The surface that the binder covered lay across helices and strands of a bacterial plasmid stabilization system protein. It mixed charged side chains, most of them positive, with aromatic and aliphatic ones, offering both polar partners and places for nonpolar packing. The binder was a nanobody (VHH) of 120 residues.

Target sequence: MYKRFYSLFSKDDLEKLEERERRQTILKIRQLTFPFPDSLNIKKMSGKSDLYRMKTGKIRVLFYIDHELKRIIIRKIGFRKDVYRKLKN

Starting nanobody sequence: EVQLVESGGGVVQPGGSLRLSCAASGFLLYVYAMSWVRQAPGKGPEWVSSIDFDTDKIYYADSVKGRFTISRDNSKNTLYLQMNSLRPEDTALYYCAREVFVNNRVTWKSSQGTLVTVSS

All structures and binding changes described here came from computer modelling of the complex, and none was measured. Residues are numbered sequentially along each chain, without an antibody numbering scheme.

In the starting model, the binder's L28, Y30, V31 and Y32 lay against a helical region that included the target's K11, L14, E15 and R22. The binder's F53 sat among the target's Y6, K11 and I26, while its D54 and D56 formed salt bridges with the target's R4 and R30, respectively. The binder's F101 rested on the target's Y6. Each round mutated the best design so far and was judged against it.

Round 1 introduced V31L, and the predicted hold of the binder on the target tightened greatly. Valine had packed against the target's K11, L14 and E15. Leucine kept a backbone hydrogen bond to K11 and the packing on L14 and E15, but traded its packing on K11 for the target's R22. Its extra length plausibly suited the span between these helical residues, whose charged side chains also have nonpolar stems. Elsewhere, the binder's F101 gained a main-chain hydrogen bond with the target's L8, and the binder's V102 settled against the same leucine, while the binder's L28 lost contact with R22. Some of the benefit may therefore have come from a wider adjustment of the interface. V31L was carried forward.

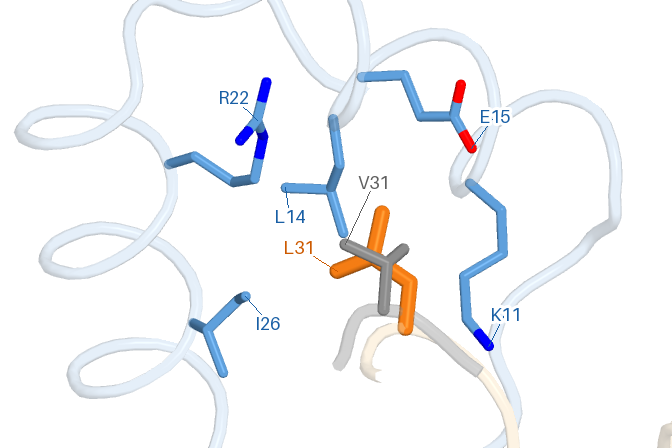
V31L is shown with the old side chain in gray, the new one in orange, and the target's K11, L14, E15, R22 and I26 in blue. In every panel, a dashed line is a polar contact in that particular model; the description keeps to bonds found in a majority of the models.

Round 2 tested Y32L. In the modelled complex, this variant bound far less favorably than the best design so far. The tyrosine had lain against the target's K11, whereas the leucine could not be placed reliably. A flat ring can cover a lysine's hydrocarbon stem, and a shorter, branched side chain may have been a poor substitute. Y32 stayed.

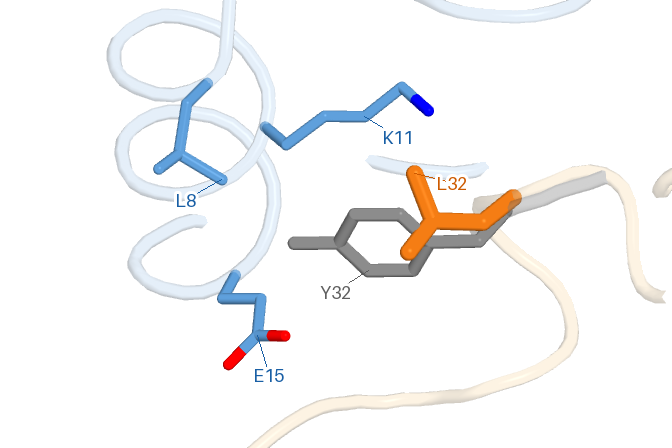
Y32L is laid onto the earlier design's pose, beside the target's L8, K11 and E15.

In round 3, the variant with L28F and Y30E was predicted to bind much less strongly. The binder's L28 had packed against the target's E15 and made a backbone hydrogen bond to it, while the binder's Y30 had hydrogen-bonded to the target's R22. Neither replacement had a dependable position in the model. A glutamate near an arginine might look attractive, but opposite charges still need suitable reach and geometry. The loss could not be divided between the two mutations, and both were dropped.

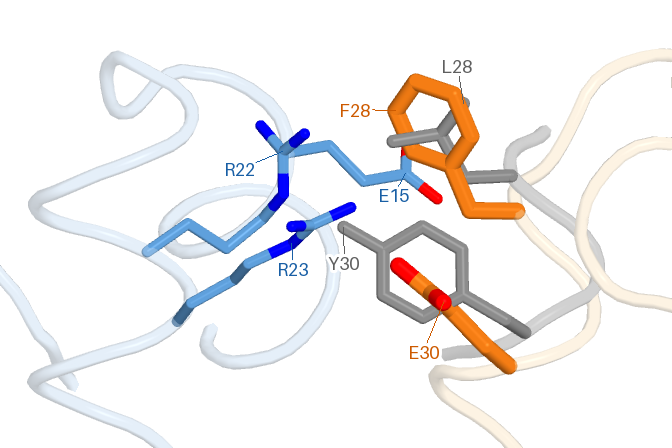
L28F and Y30E appear with the target's E15, R22 and R23.

Round 4 combined F53A and F101L, and the computed outcome for engagement of the target was a large loss. The binder's F53 had packed among the target's Y6, K11 and I26, with a backbone hydrogen bond to the target's R30. The binder's F101 had covered the target's F5, Y6 and I73, besides bonding to L8. The model gave no trustworthy arrangement for either new residue. Removing two aromatic rings probably cost much nonpolar contact, although this round could not separate their contributions. Both phenylalanines were retained.

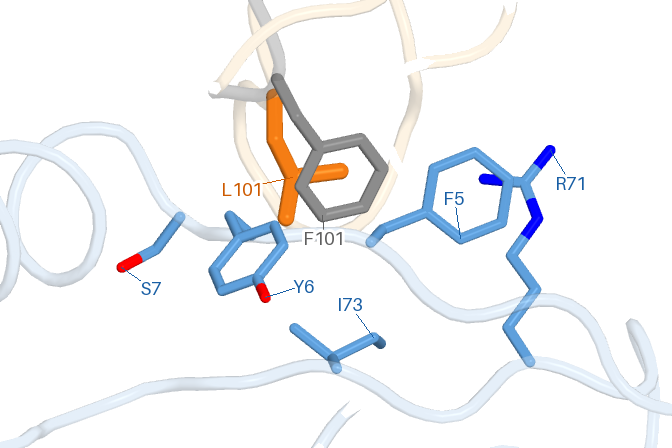
F101L is shown near the target's F5, Y6, S7, R71 and I73.

Round 5 turned to F53Y. It badly hurt predicted binding. Where phenylalanine had fitted among the target's Y6, K11 and I26, the position of tyrosine was uncertain. The two differ only by a hydroxyl, which needs both room and a hydrogen-bond partner when buried. The result suggested a site suited to a wholly nonpolar ring, and the mutation was rejected.

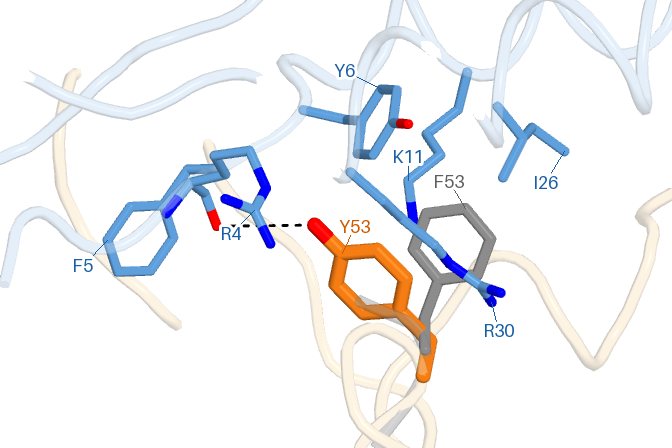
F53Y is drawn among the target's R4, F5, Y6, K11, I26 and R30.

With Y30W and L31E in round 6, the binder's modelled grip loosened sharply. Its Y30 had supplied a hydrogen bond to the target's R22, and its L31 had packed against the target's L14, E15 and R22. No reliable contacts could be assigned to the replacements. Tryptophan lacks the tyrosine hydroxyl, and glutamate would have brought a negative charge close to the target's E15, so either could have contributed. Neither was kept.

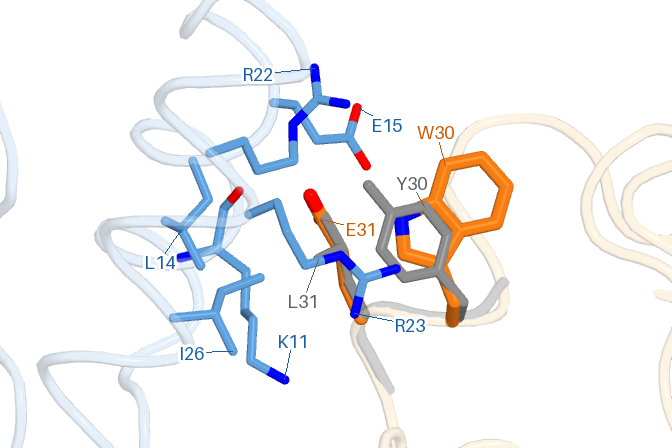
L31E and Y30W are overlaid on the earlier design's pose, with the target's K11, L14, E15, R22, R23 and I26.

Round 7 tried L28F alone, and in the simulated complex it bound far less favorably than the best design so far. Leucine's packing and backbone hydrogen bond with the target's E15 gave way to a poorly defined placement. Phenylalanine is also hydrophobic, so size or shape probably mattered here. This mutation was enough to cause a large loss by itself, which left the effect of Y30E in round 3 unresolved. Leucine remained.

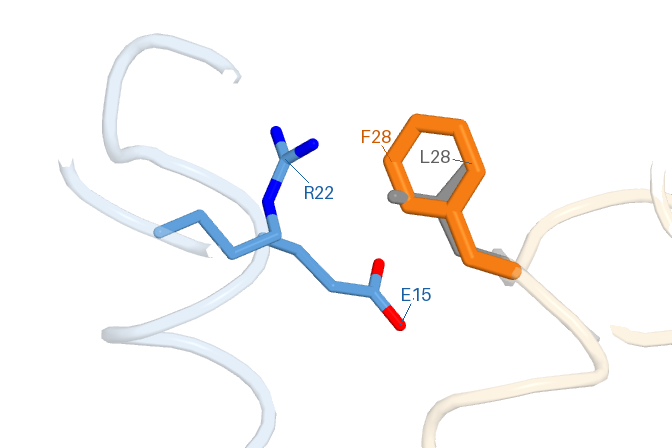
L28F is shown beside the target's E15 and R22.

The D56W variant of round 8 was expected to bind much more weakly. Aspartate had formed a salt bridge with the target's R30, and the model could not settle on a position for tryptophan. Exchanging a small acid for a bulky neutral ring removed a charge partner for that arginine, a likely reason for the decline. The design kept D56.

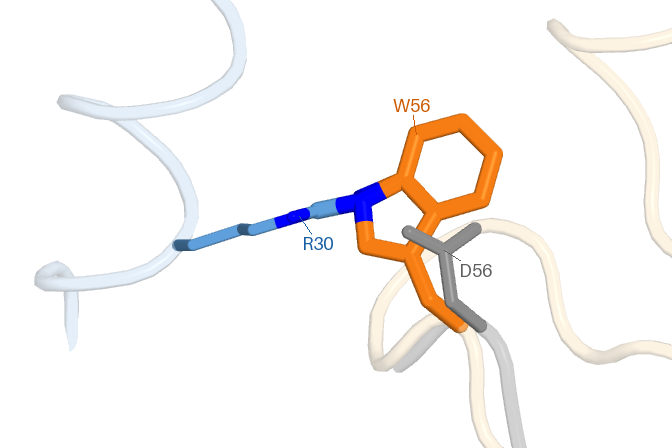
D56W appears next to the target's R30.

In round 9, the predicted result of N104W was a steep loss of engagement. Asparagine had made a backbone hydrogen bond to the target's R71. Tryptophan gave this up and packed against the target's Y64 and I73, while the binder's L28 regained contact with the target's R22. The contacts alone did not explain so large a drop, but they showed that added packing need not improve a design. N104 was left in place.

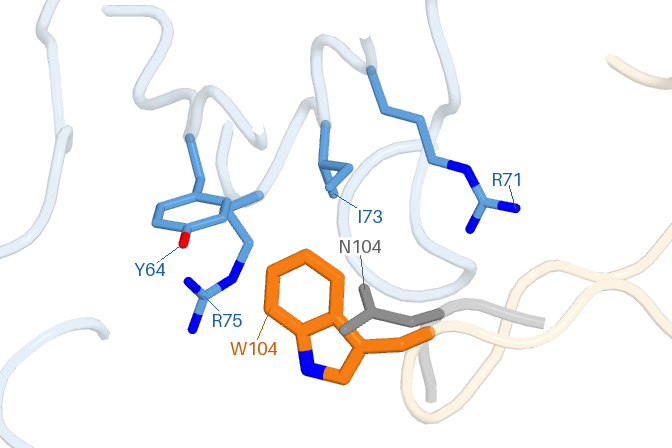
N104W is shown with the target's Y64, R71, I73 and R75.

Round 10 brought D54E together with V106F. The pair hurt predicted binding, plainly though less severely than the earlier losses. The binder's E54 preserved the salt bridge with the target's R4, but lost aspartate's packing on R4 and its backbone hydrogen bond to the target's R30. That arginine also lost its hydrogen bond with the binder's F53 and its salt bridge with the binder's D56. At position 106, phenylalanine touched the target's F5 just as valine had. The binder gained L28 packing on the target's R22 and an N104 hydrogen bond to the target's R71, but these evidently did not compensate. The longer acid may have disturbed the network around R30, though it was not tested alone. Both mutations were discarded.

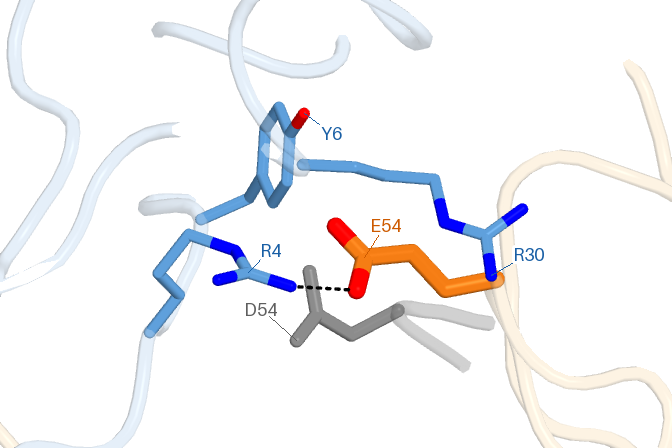
D54E is drawn with the target's R4, Y6 and R30.

With F27W and V100E in round 11, the computed hold on the target became much tighter. At binder position 27, tryptophan only grazed the target's E15, as phenylalanine had. At position 100, valine had scarcely reached the target's L8, whereas glutamate packed against it, presumably through the methylene groups of its longer side chain. The binder's L28 also recovered its packing on the target's R22. These modest changes only partly explained the size of the gain, and neither mutation could be credited alone. Both joined V31L in the best design so far.

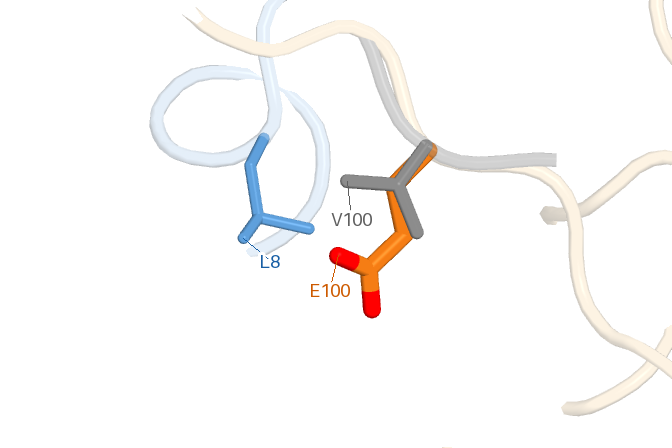
V100E is shown beside the target's L8.

Round 12 examined L28E, which bound far less favorably in the model than the new best design. Leucine had been packing against the target's E15 and R22, with a backbone hydrogen bond to E15, but glutamate found no well-defined position. Repulsion from E15 may have outweighed any attraction to R22. Together with L28F, this pointed to a preference for leucine's particular shape and nonpolar character. The mutation was dropped.

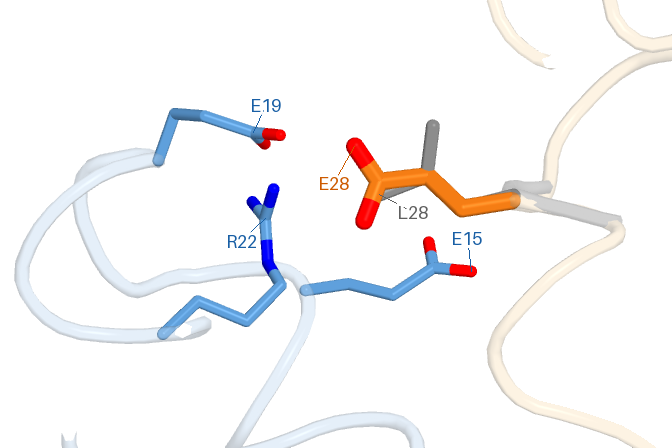
L28E is laid onto the earlier design's pose, near the target's E15, E19 and R22.

Round 13 applied F53A and F101L to the updated design, and the variant was predicted to bind far less strongly. The binder's F53 had still been packing on the target's Y6, K11 and I26, and its F101 on the target's F5, Y6 and I73. Once again, neither substitute could be located with confidence. The gains of round 11 had apparently not made this pair of rings dispensable, so both stayed.

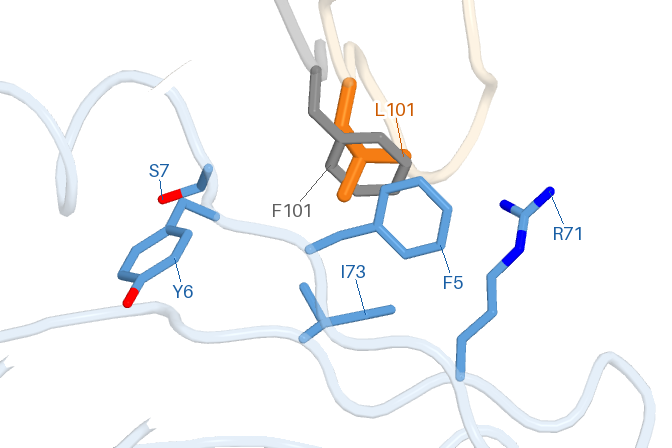
F101L appears with the target's F5, Y6, S7, R71 and I73.

For L28S with E100Y in round 14, the modelled outcome was a large loss of engagement. The binder's L28 had contacted the target's E15 and R22, and its E100 the target's L8, but the placement of both new residues was unresolved. Serine offers little nonpolar surface, which fitted the apparent preference for leucine at position 28. The tyrosine's own effect remained unknown, and neither change was adopted.

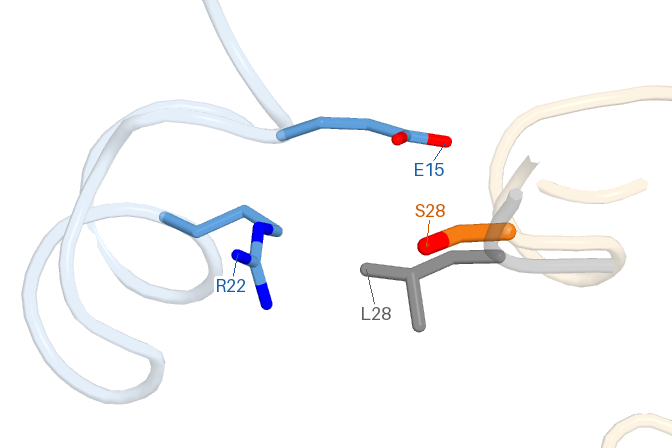
L28S is superimposed on the earlier design's pose, with the target's E15 and R22.

Next came Y30I with F101L, in round 15. The combination greatly weakened predicted binding. The binder's Y30 had hydrogen-bonded to the target's R22, and its F101 had joined packing on the target's strands with a main-chain bond to L8. The model offered no firm picture of either replacement. Isoleucine has no side-chain hydrogen-bonding group and leucine has no aromatic face, so both were plausible causes. The best design so far stood.

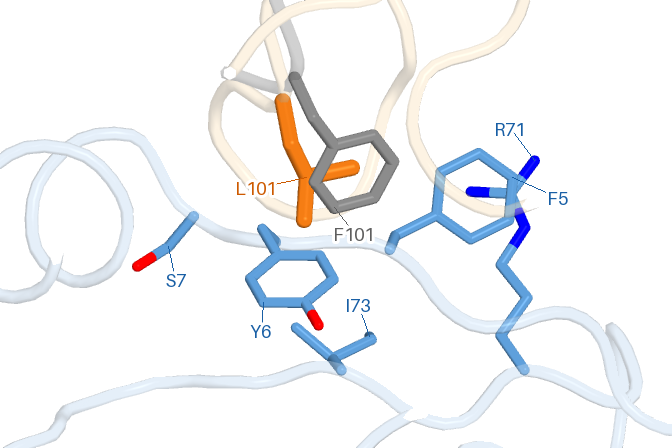
F101L is drawn alongside the target's F5, Y6, S7, R71 and I73.

With F53H in round 16, the predicted hold loosened greatly. Histidine kept the packing on the target's Y6 and the backbone hydrogen bond to the target's R30. However, it replaced packing on the target's K11 with a hydrogen bond and no longer packed against the target's I26. The new polar bond seemed a poor exchange for nonpolar contact. As with tyrosine, being aromatic was not enough, and F53 was retained.

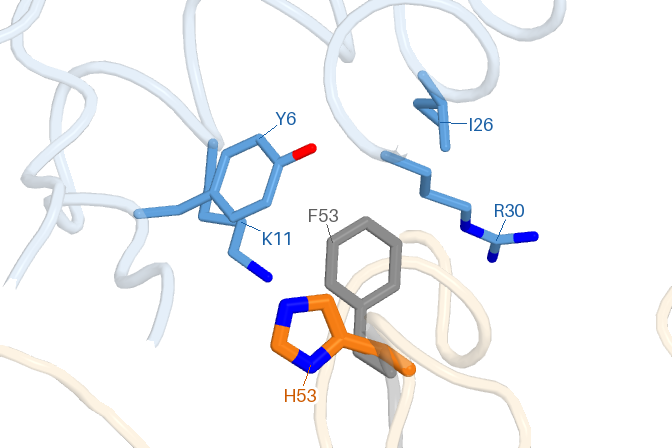
F53H is shown among the target's Y6, K11, I26 and R30.

Round 17 paired F53H with N104M, and in simulation this variant bound far less favorably than the best design so far. Histidine made the same exchange of contacts as before. Methionine kept the backbone hydrogen bond to the target's R71 and added packing on the target's Y64 and I73, while the binder's L31 lost contact with the target's R22. Since F53H alone had caused a large loss, the result showed only that N104M did not rescue it. Both were set aside.

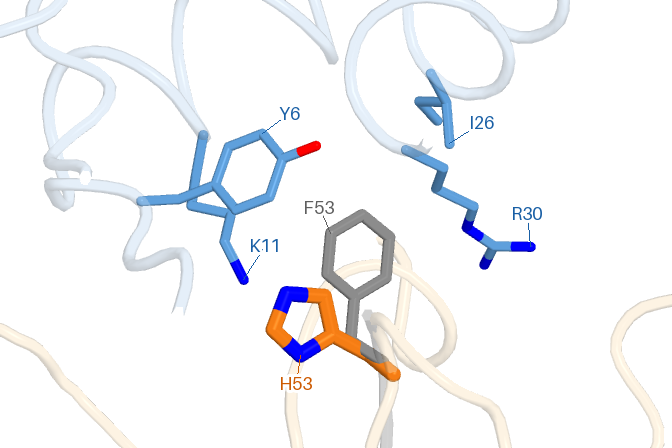
F53H appears beside the target's Y6, K11, I26 and R30.

The V102P variant in round 18 was computed to bind much less strongly. Valine had packed against the target's L8, which proline only brushed. Proline also restricts the backbone, so it may have strained the binder's loop next to F101, although the only observed change in the modelled contacts was at L8. Valine stayed.

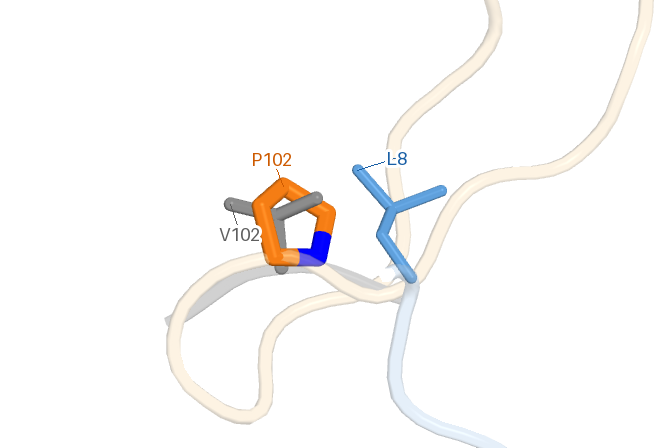
V102P is shown next to the target's L8.

Round 19 tested F101L by itself, and the predicted outcome was a large loss of engagement. Leucine still packed on the target's F5 and Y6 and picked up its S7, but lost both the packing on the target's I73 and the main-chain hydrogen bond with its L8. The larger ring probably spanned the strand residues while holding the binder's backbone in position for that bond. This mutation alone could have accounted for a loss in rounds 4, 13 and 15, so the separate costs of F53A and Y30I remained unknown. F101 was kept.

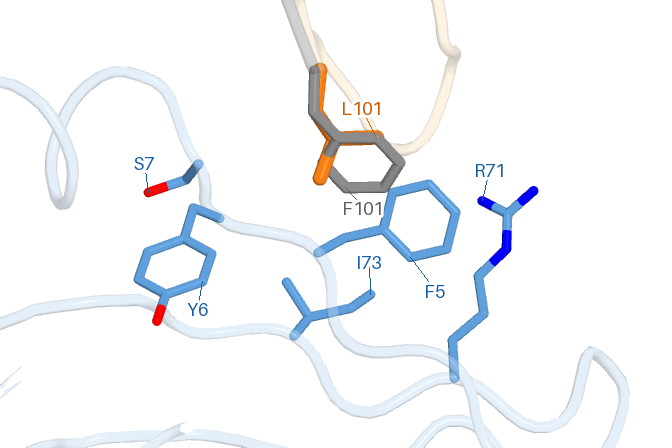
F101L is shown against the target's F5, Y6, S7, R71 and I73.

The best design overall came from round 11 and carried F27W, V31L and V100E. It was predicted to bind far better than the starting nanobody, with moderate confidence in its modelled interface.

Final nanobody sequence: EVQLVESGGGVVQPGGSLRLSCAASGWLLYLYAMSWVRQAPGKGPEWVSSIDFDTDKIYYADSVKGRFTISRDNSKNTLYLQMNSLRPEDTALYYCAREEFVNNRVTWKSSQGTLVTVSS

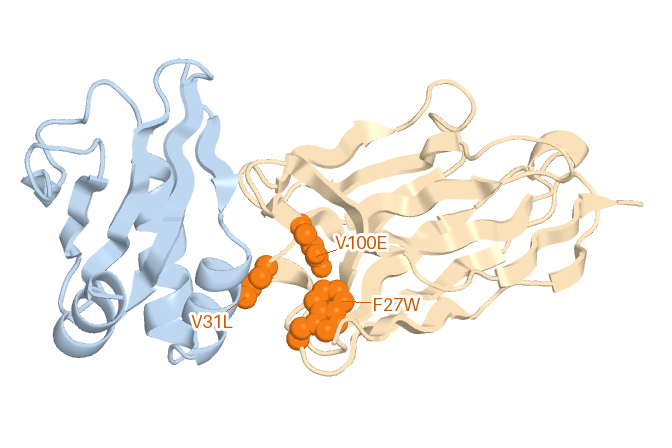
The whole final complex is shown with the target in pale blue, the binder in pale orange, and the side chains changed by F27W, V31L and V100E as orange spheres.

Taken together, the predictions favored a binder with closely fitted nonpolar side chains bordered by specific polar contacts. Against the target's helical L14, E15 and R22, they favored leucines at binder positions 28 and 31, with the binder's Y32 on the target's K11. They called for phenylalanine at binder position 53, among the target's Y6, K11 and I26, and at position 101, across the target's F5, Y6 and I73. The binder's V102 suited the target's L8, and its D56 supplied an acid for the target's R30. Support for the binder's Y30 and D54 was less direct because neither was changed alone, and its W27 and E100 were favored only as a pair.

The predictions argued against an aromatic or acidic residue at binder position 28, leucine at 32 or 101, a more polar ring at 53, tryptophan at 56 or 104, and proline at 102. On this surface, they favored extending a side chain's reach while preserving the aromatic packing, the backbone hydrogen bonds and the salt bridges to the target's R4 and R30.